The target is an ArnR1-like winged helix-turn-helix domain-containing protein from a Nitrososphaerota archaeon.

Target sequence: MSNESEKIGDKFLQKLYEKTVNNEVENIDRYEIGKEVGLLNDQTDHIVNELTSDGYVKKIDGTKIYLTDDGIKRAKI

Starting minibinder: NNESEEERRERLNEALVRILRALREGGRSSEEAKRLKRKIRAAVEAGELDRLREIARENPEIEPLLEELIASQ

Computed backbone of the complex, before any changes:
Amino acid sequence: MSNESEKIGDKFLQKLYEKTVNNEVENIDRYEIGKEVGLLNDQTDHIVNELTSDGYVKKIDGTKIYLTDDGIKRAKI
Amino acid sequence: NNESEEERRERLNEALVRILRALREGGRSSEEAKRLKRKIRAAVEAGELDRLREIARENPEIEPLLEELIASQ
């Protein structure tokens, strides 16, 4: 049993999927997601920057984010 | 097609979120976008593909997204 297969980025994407796609909501505050996966705001910003750079997330309206099509595919793994 | 009911619902939710976002980016108010989204969901649930095509013709900003949705039905 390896805990290494799960990364905080994948947990973040999975929660983002739950809070947006499952609820038919356009976007959500990144800090709401960060809080639910146990991240401080600075940690959340770092993860969002990495996920944005990887093409999984886009930023909108200040602190809000949403999943790209690639992000949706990644979140469902 | 062996897609489960849950997978089909997820696919529909994903399509509707993309449509809602496109409507808001195109300048529609949140209320207008949500109303059109509900209209689209109702047509999908009723299997009314001709109605979906009519909605696409009336709303060019989401026509490609609606064509994808129709093709997945």

Every structure and binding outcome here comes from prediction, not measurement.

Problem: The starting binder has no reliably modelled position on the target, so it has no contacts to inspect. What does N1H+E5P+N13K do?

Solution: Predicted binding is greatly improved, making this the best design so far. Lys13, on the binder's first helix, rests against target Val21 and Glu24, while binder His1 and Pro5 make no lasting contact. A long, positive side chain plausibly suits that partly greasy, partly acidic patch, though this candidate cannot separate the three replacements.

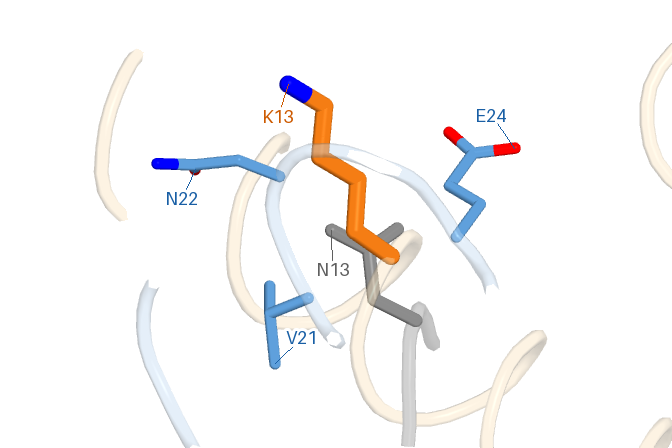
N13K beside target Val21, Asn22 and Glu24, with the old side chain gray, the new one orange and target residues blue. Each close-up shows one of several predicted models, with close polar atoms joined by dashes; the description keeps to bonds found in a majority of the models.

Problem: Binder Arg21 touches target Tyr66 and Thr68, hydrogen-bonds to the Leu67 backbone and forms a salt bridge with Asp69. How does R21E fare?

Solution: It is expected to be a much weaker binder. No dependable binding arrangement emerges, probably because a negative charge now faces target Asp69.

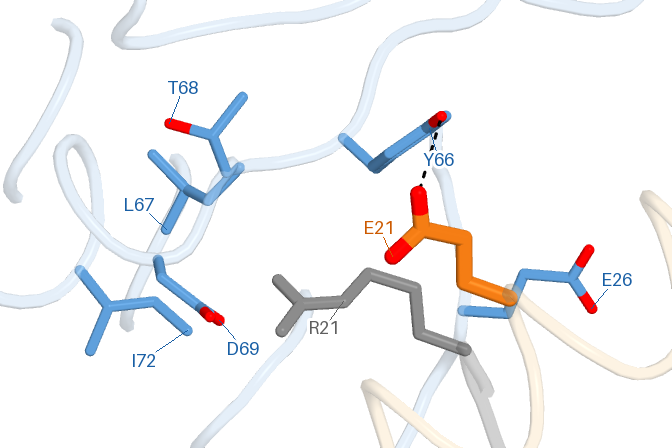
R21E with target Tyr66, Leu67, Thr68 and Asp69.

Problem: Binder Glu14 hydrogen-bonds to target Tyr17, lies against it and Ile72, and pairs with Lys76. What follows from E14H?

Solution: Predicted binding is sharply reduced. His14 still touches target Ile72 and hydrogen-bonds to Asp69, but the links to Tyr17 and Lys76 disappear. Despite some new packing elsewhere, binder Arg21 and Glu25 lose polar bonds too, suggesting that Glu14 helps align the helix.

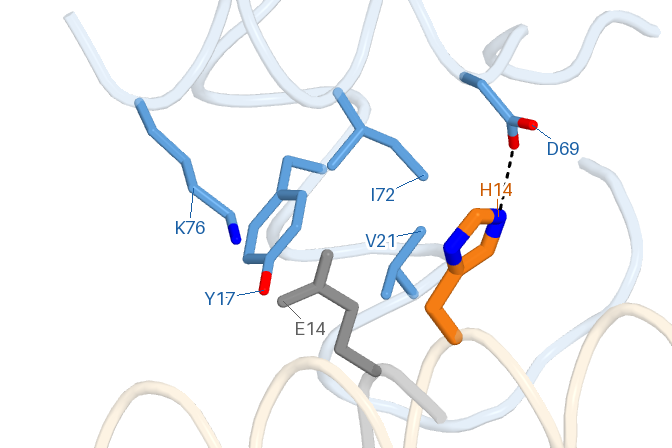
E14H among target Tyr17, Asp69, Ile72 and Lys76.

Problem: What about R21K, which keeps the positive charge where the binder meets target Tyr66, Leu67, Thr68 and Asp69?

Solution: This replacement is predicted to weaken binding. Lysine retains the backbone hydrogen bond and salt bridge, and touches target Glu26 instead of Thr68. Arginine's broad, flat tip may fit this site better than charge alone can explain.

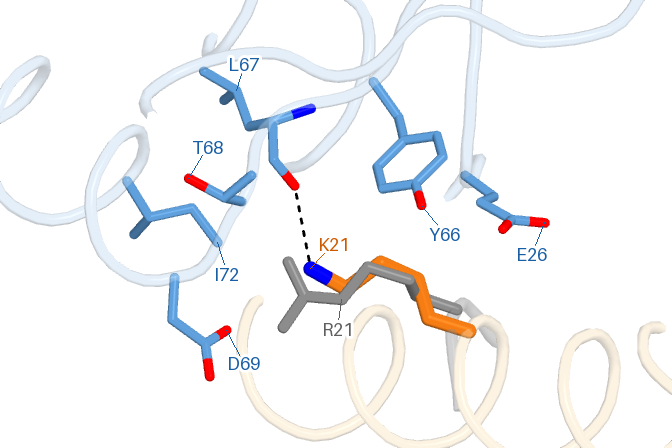
R21K near target Glu26, Tyr66, Leu67 and Asp69.

Problem: Binder Leu20 touches target Glu26, while binder Arg21 and Arg41 pair with target Asp69 and Glu24, respectively. What does L20S+R21K+R41D do?

Solution: The combination is computed to be highly unfavorable, and the binder has no clear placement. Lost leucine packing and repulsion between binder Asp41 and target Glu24 could both contribute.

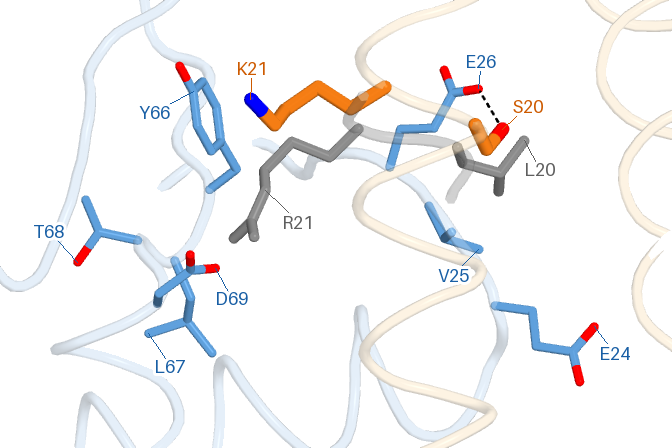
R21K and L20S with target Glu24, Glu26, Tyr66 and Asp69.

Problem: What happens when L20N alone puts a polar amide in place of the leucine touching target Glu26?

Solution: Predicted binding is greatly reduced. Asn20 only grazes target Glu26, and binder Val17 and Lys37 lose hold of target Glu24, although new packing appears at target Val21 and Lys76. Leucine's nonpolar surface probably helps seat this target loop.

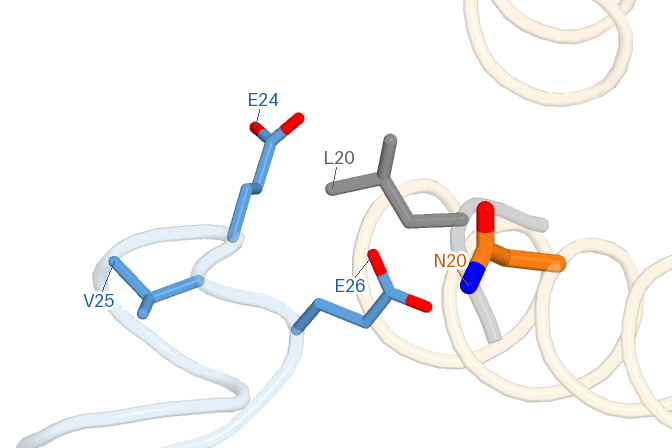
L20N beside target Glu24, Val25 and Glu26.

Problem: His1, at the binder's tip, has no regular partner on the target. How does H1Q compare?

Solution: Predicted binding is essentially unchanged. Gln1 finds no partner either, which likely explains the indifference. The best design so far keeps His1.

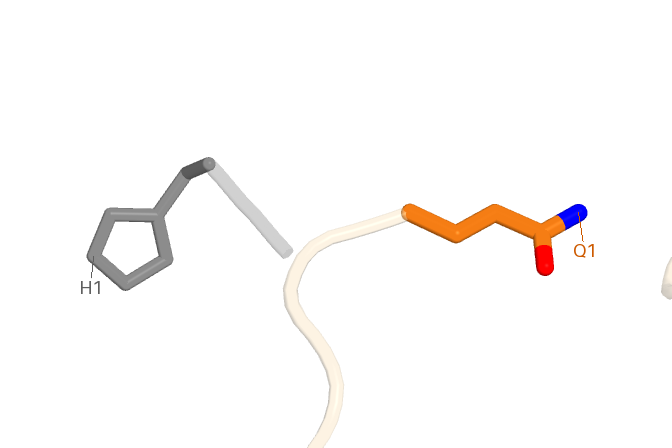
H1Q, with the old binder overlaid on the new pose and no target residue close enough to draw.

Problem: L20H offers target Glu26 a polar ring where it had contact with leucine. What is the effect?

Solution: This candidate is expected to be a far weaker binder. It settles into no convincing position, perhaps because histidine matches neither leucine's shape nor its greasiness.

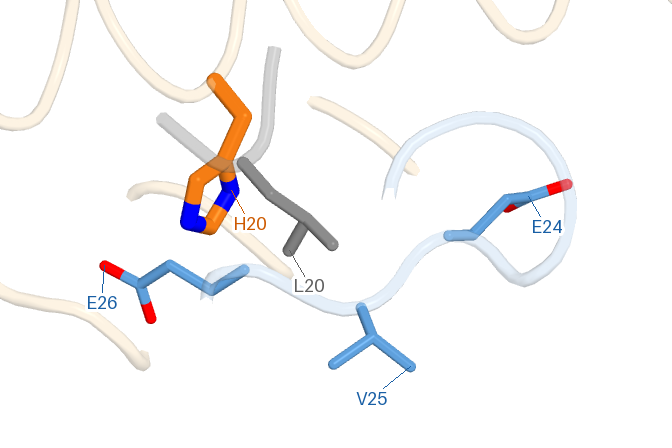
L20H near target Glu24, Val25 and Glu26.

Problem: Binder Glu10 hydrogen-bonds to target Tyr17, Lys13 touches target Val21 and Glu24, and Leu20 meets target Glu26. How does E10W+K13I+L20Y fare?

Solution: It is predicted to weaken binding severely, leaving no trustworthy interface. Removing charges and adding bulky rings may both matter, but no single replacement can be blamed.

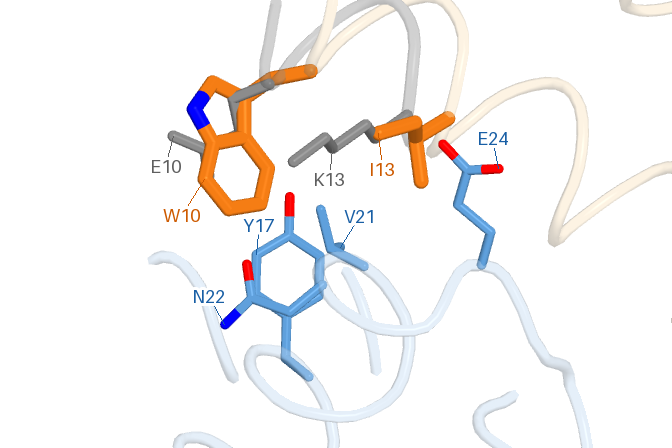
E10W and K13I with target Tyr17, Val21, Asn22 and Glu24.

Problem: L20F keeps the binder's contact point for target Glu26 hydrophobic but makes it aromatic. What results?

Solution: The replacement is computed to be strongly unfavorable, with no well-defined complex. Taken with asparagine and histidine, this suggests that the position needs leucine's branched shape as well as its nonpolar character.

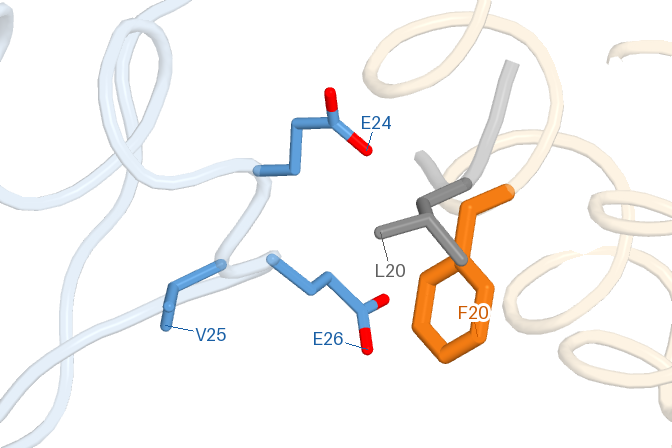
L20F alongside target Glu24, Val25 and Glu26.

Problem: Binder Lys13 lies against target Val21 and Glu24. What happens when K13N restores the starting residue?

Solution: Predicted binding is heavily reduced, and the binder again lacks a reliable placement. Its His1 and Pro5 are still present, so the earlier gain depends on Lys13. Asparagine may lack the necessary reach and charge.

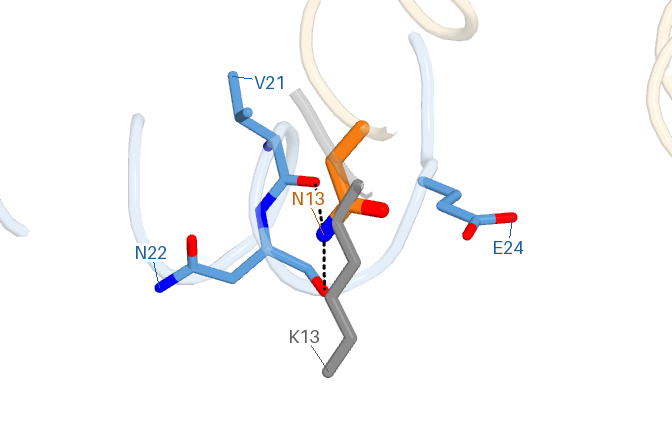
K13N beside target Val21, Asn22 and Glu24.

Problem: And what does K13P do at that same contact with target Val21 and Glu24?

Solution: A much weaker binder is expected. Pro13 touches target Val21 but not Glu24. Like asparagine, proline is short and uncharged, and it may also distort the helix.

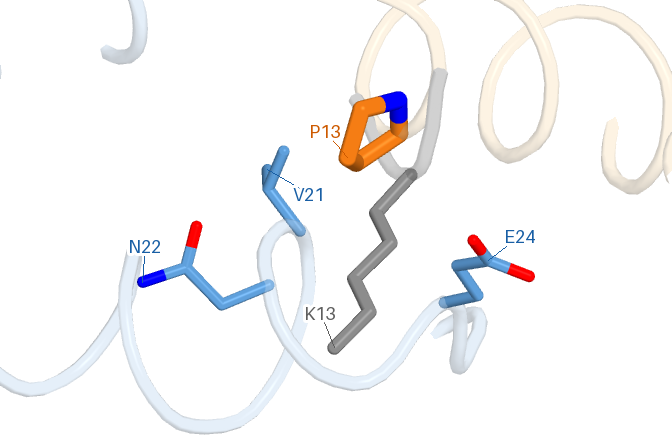
K13P near target Val21, Asn22 and Glu24.

Problem: Gly26, in the binder's first helix, makes no consistent contact with the target. What comes of G26A?

Solution: It is predicted to strengthen binding greatly and joins the best design so far. Ala26 also stays off the target, but binder Val17 now reaches target Glu26, and binder Arg24 reaches target Ile60. Alanine favors helices more than flexible glycine does, so it may steady this stretch.

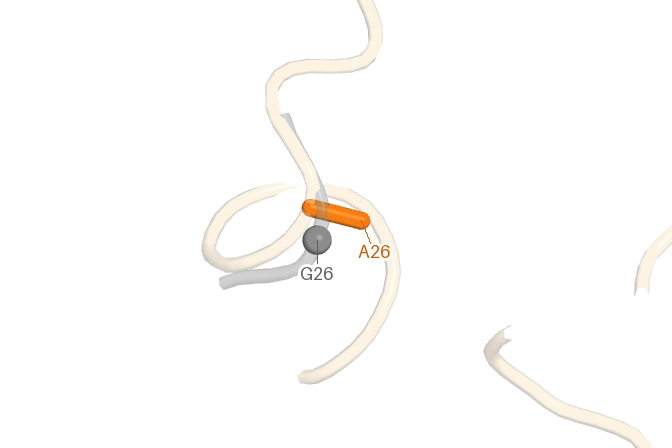
G26A, with no target residue near enough to show.

Problem: Pro64, in the binder's fourth helix, has no persistent target contact. How does P64A fare?

Solution: The replacement is computed to be favorable and is carried forward. Ala64 gains no target partner, though binder Arg21 adds contact with target Glu26. A more regular helix might support the fold, but the contacts do not establish the cause.

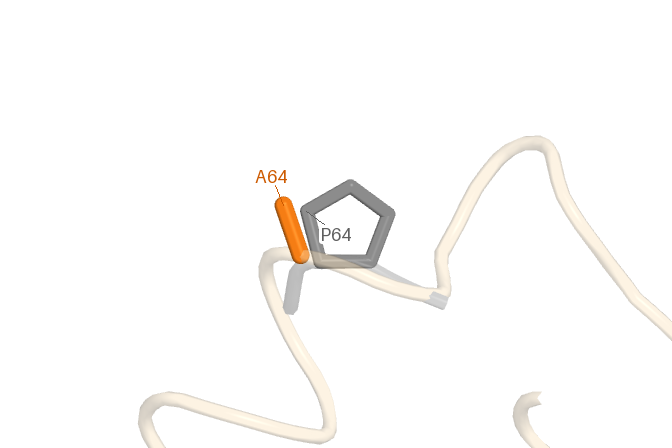
P64A, with no target residue within drawing range.

Problem: Binder Val17 nestles against target Glu24, Val25 and Glu26. What does V17H do?

Solution: Predicted binding is markedly reduced. His17 touches target Val21 and Glu26 and hydrogen-bonds to the backbones of Val25 and Leu67. Nearby contacts shift: binder Lys13 gains target Asn22, Arg21 trades target Glu26 for Thr68, and Arg24 loses target Tyr66. The new hydrogen bonds apparently cannot make up for valine's compact fit.

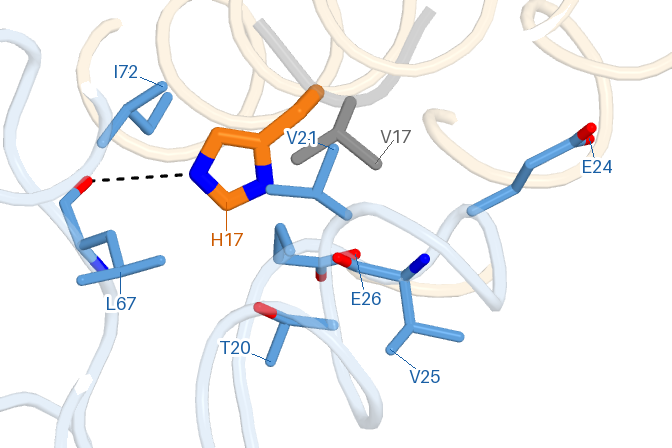
V17H among target Val21, Glu24, Val25, Glu26 and Leu67.

Problem: Binder Arg18 and Arg21 both pair with target Asp69, Arg18 also touches target Ile72, and Leu20 meets target Glu26. What follows from R18K+L20R+R21G?

Solution: This candidate is computed to be very unfavorable and has no credible docked arrangement. Glycine removes a well-connected side chain and may loosen the helix, but the accompanying replacements could also contribute.

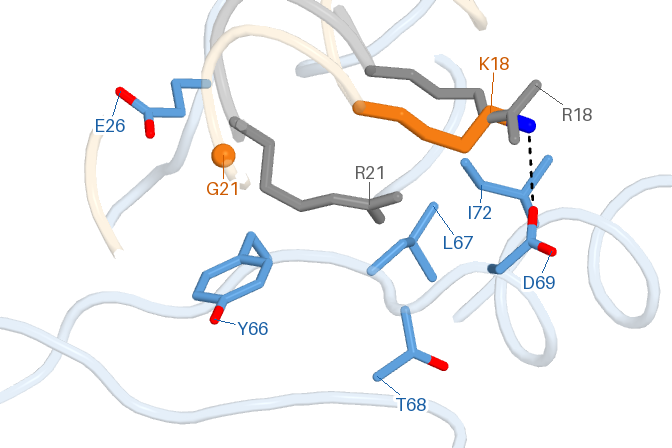
R21G and R18K with target Tyr66, Leu67, Asp69 and Ile72.

The best design overall carries N1H+E5P+N13K+G26A+P64A. Its interface is modelled with confidence, and it is expected to be a far stronger binder than the start.

Final sequence: HNESPEERRERLKEALVRILRALREAGRSSEEAKRLKRKIRAAVEAGELDRLREIARENPEIEALLEELIASQ

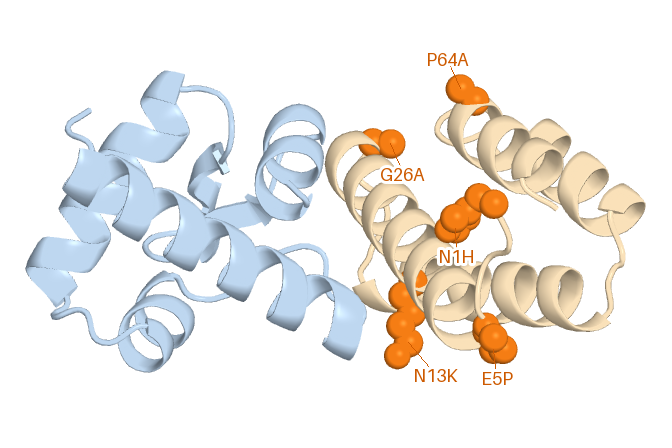
The final complex, with the target pale blue, the binder pale orange and side chains that differ from the start as orange spheres.

The predictions favor a binder whose first helix carries most of the interface, with positive side chains facing the target's acidic residues. Binder Lys13 meets target Glu24, supported by Lys37 and Arg41 from the second helix. Binder Arg24 pairs with target Glu26, and binder Arg18 and Arg21 with target Asp69, with arginine preferred over lysine at position 21. The binder's glutamates supply complementary bonds: Glu10 and Glu14 to target Tyr17, Glu14 to target Lys76, and Glu25 to target Tyr66.

Against the target loop from Glu24 to Glu26, the predictions favor branched, nonpolar side chains, namely binder Val17 and Leu20. Away from the interface, they favor alanine at helical binder positions 26 and 64. The binder changes to avoid are charge reversal at 21, short uncharged residues at 13, histidine at 14 or 17, and polar or aromatic side chains at 20.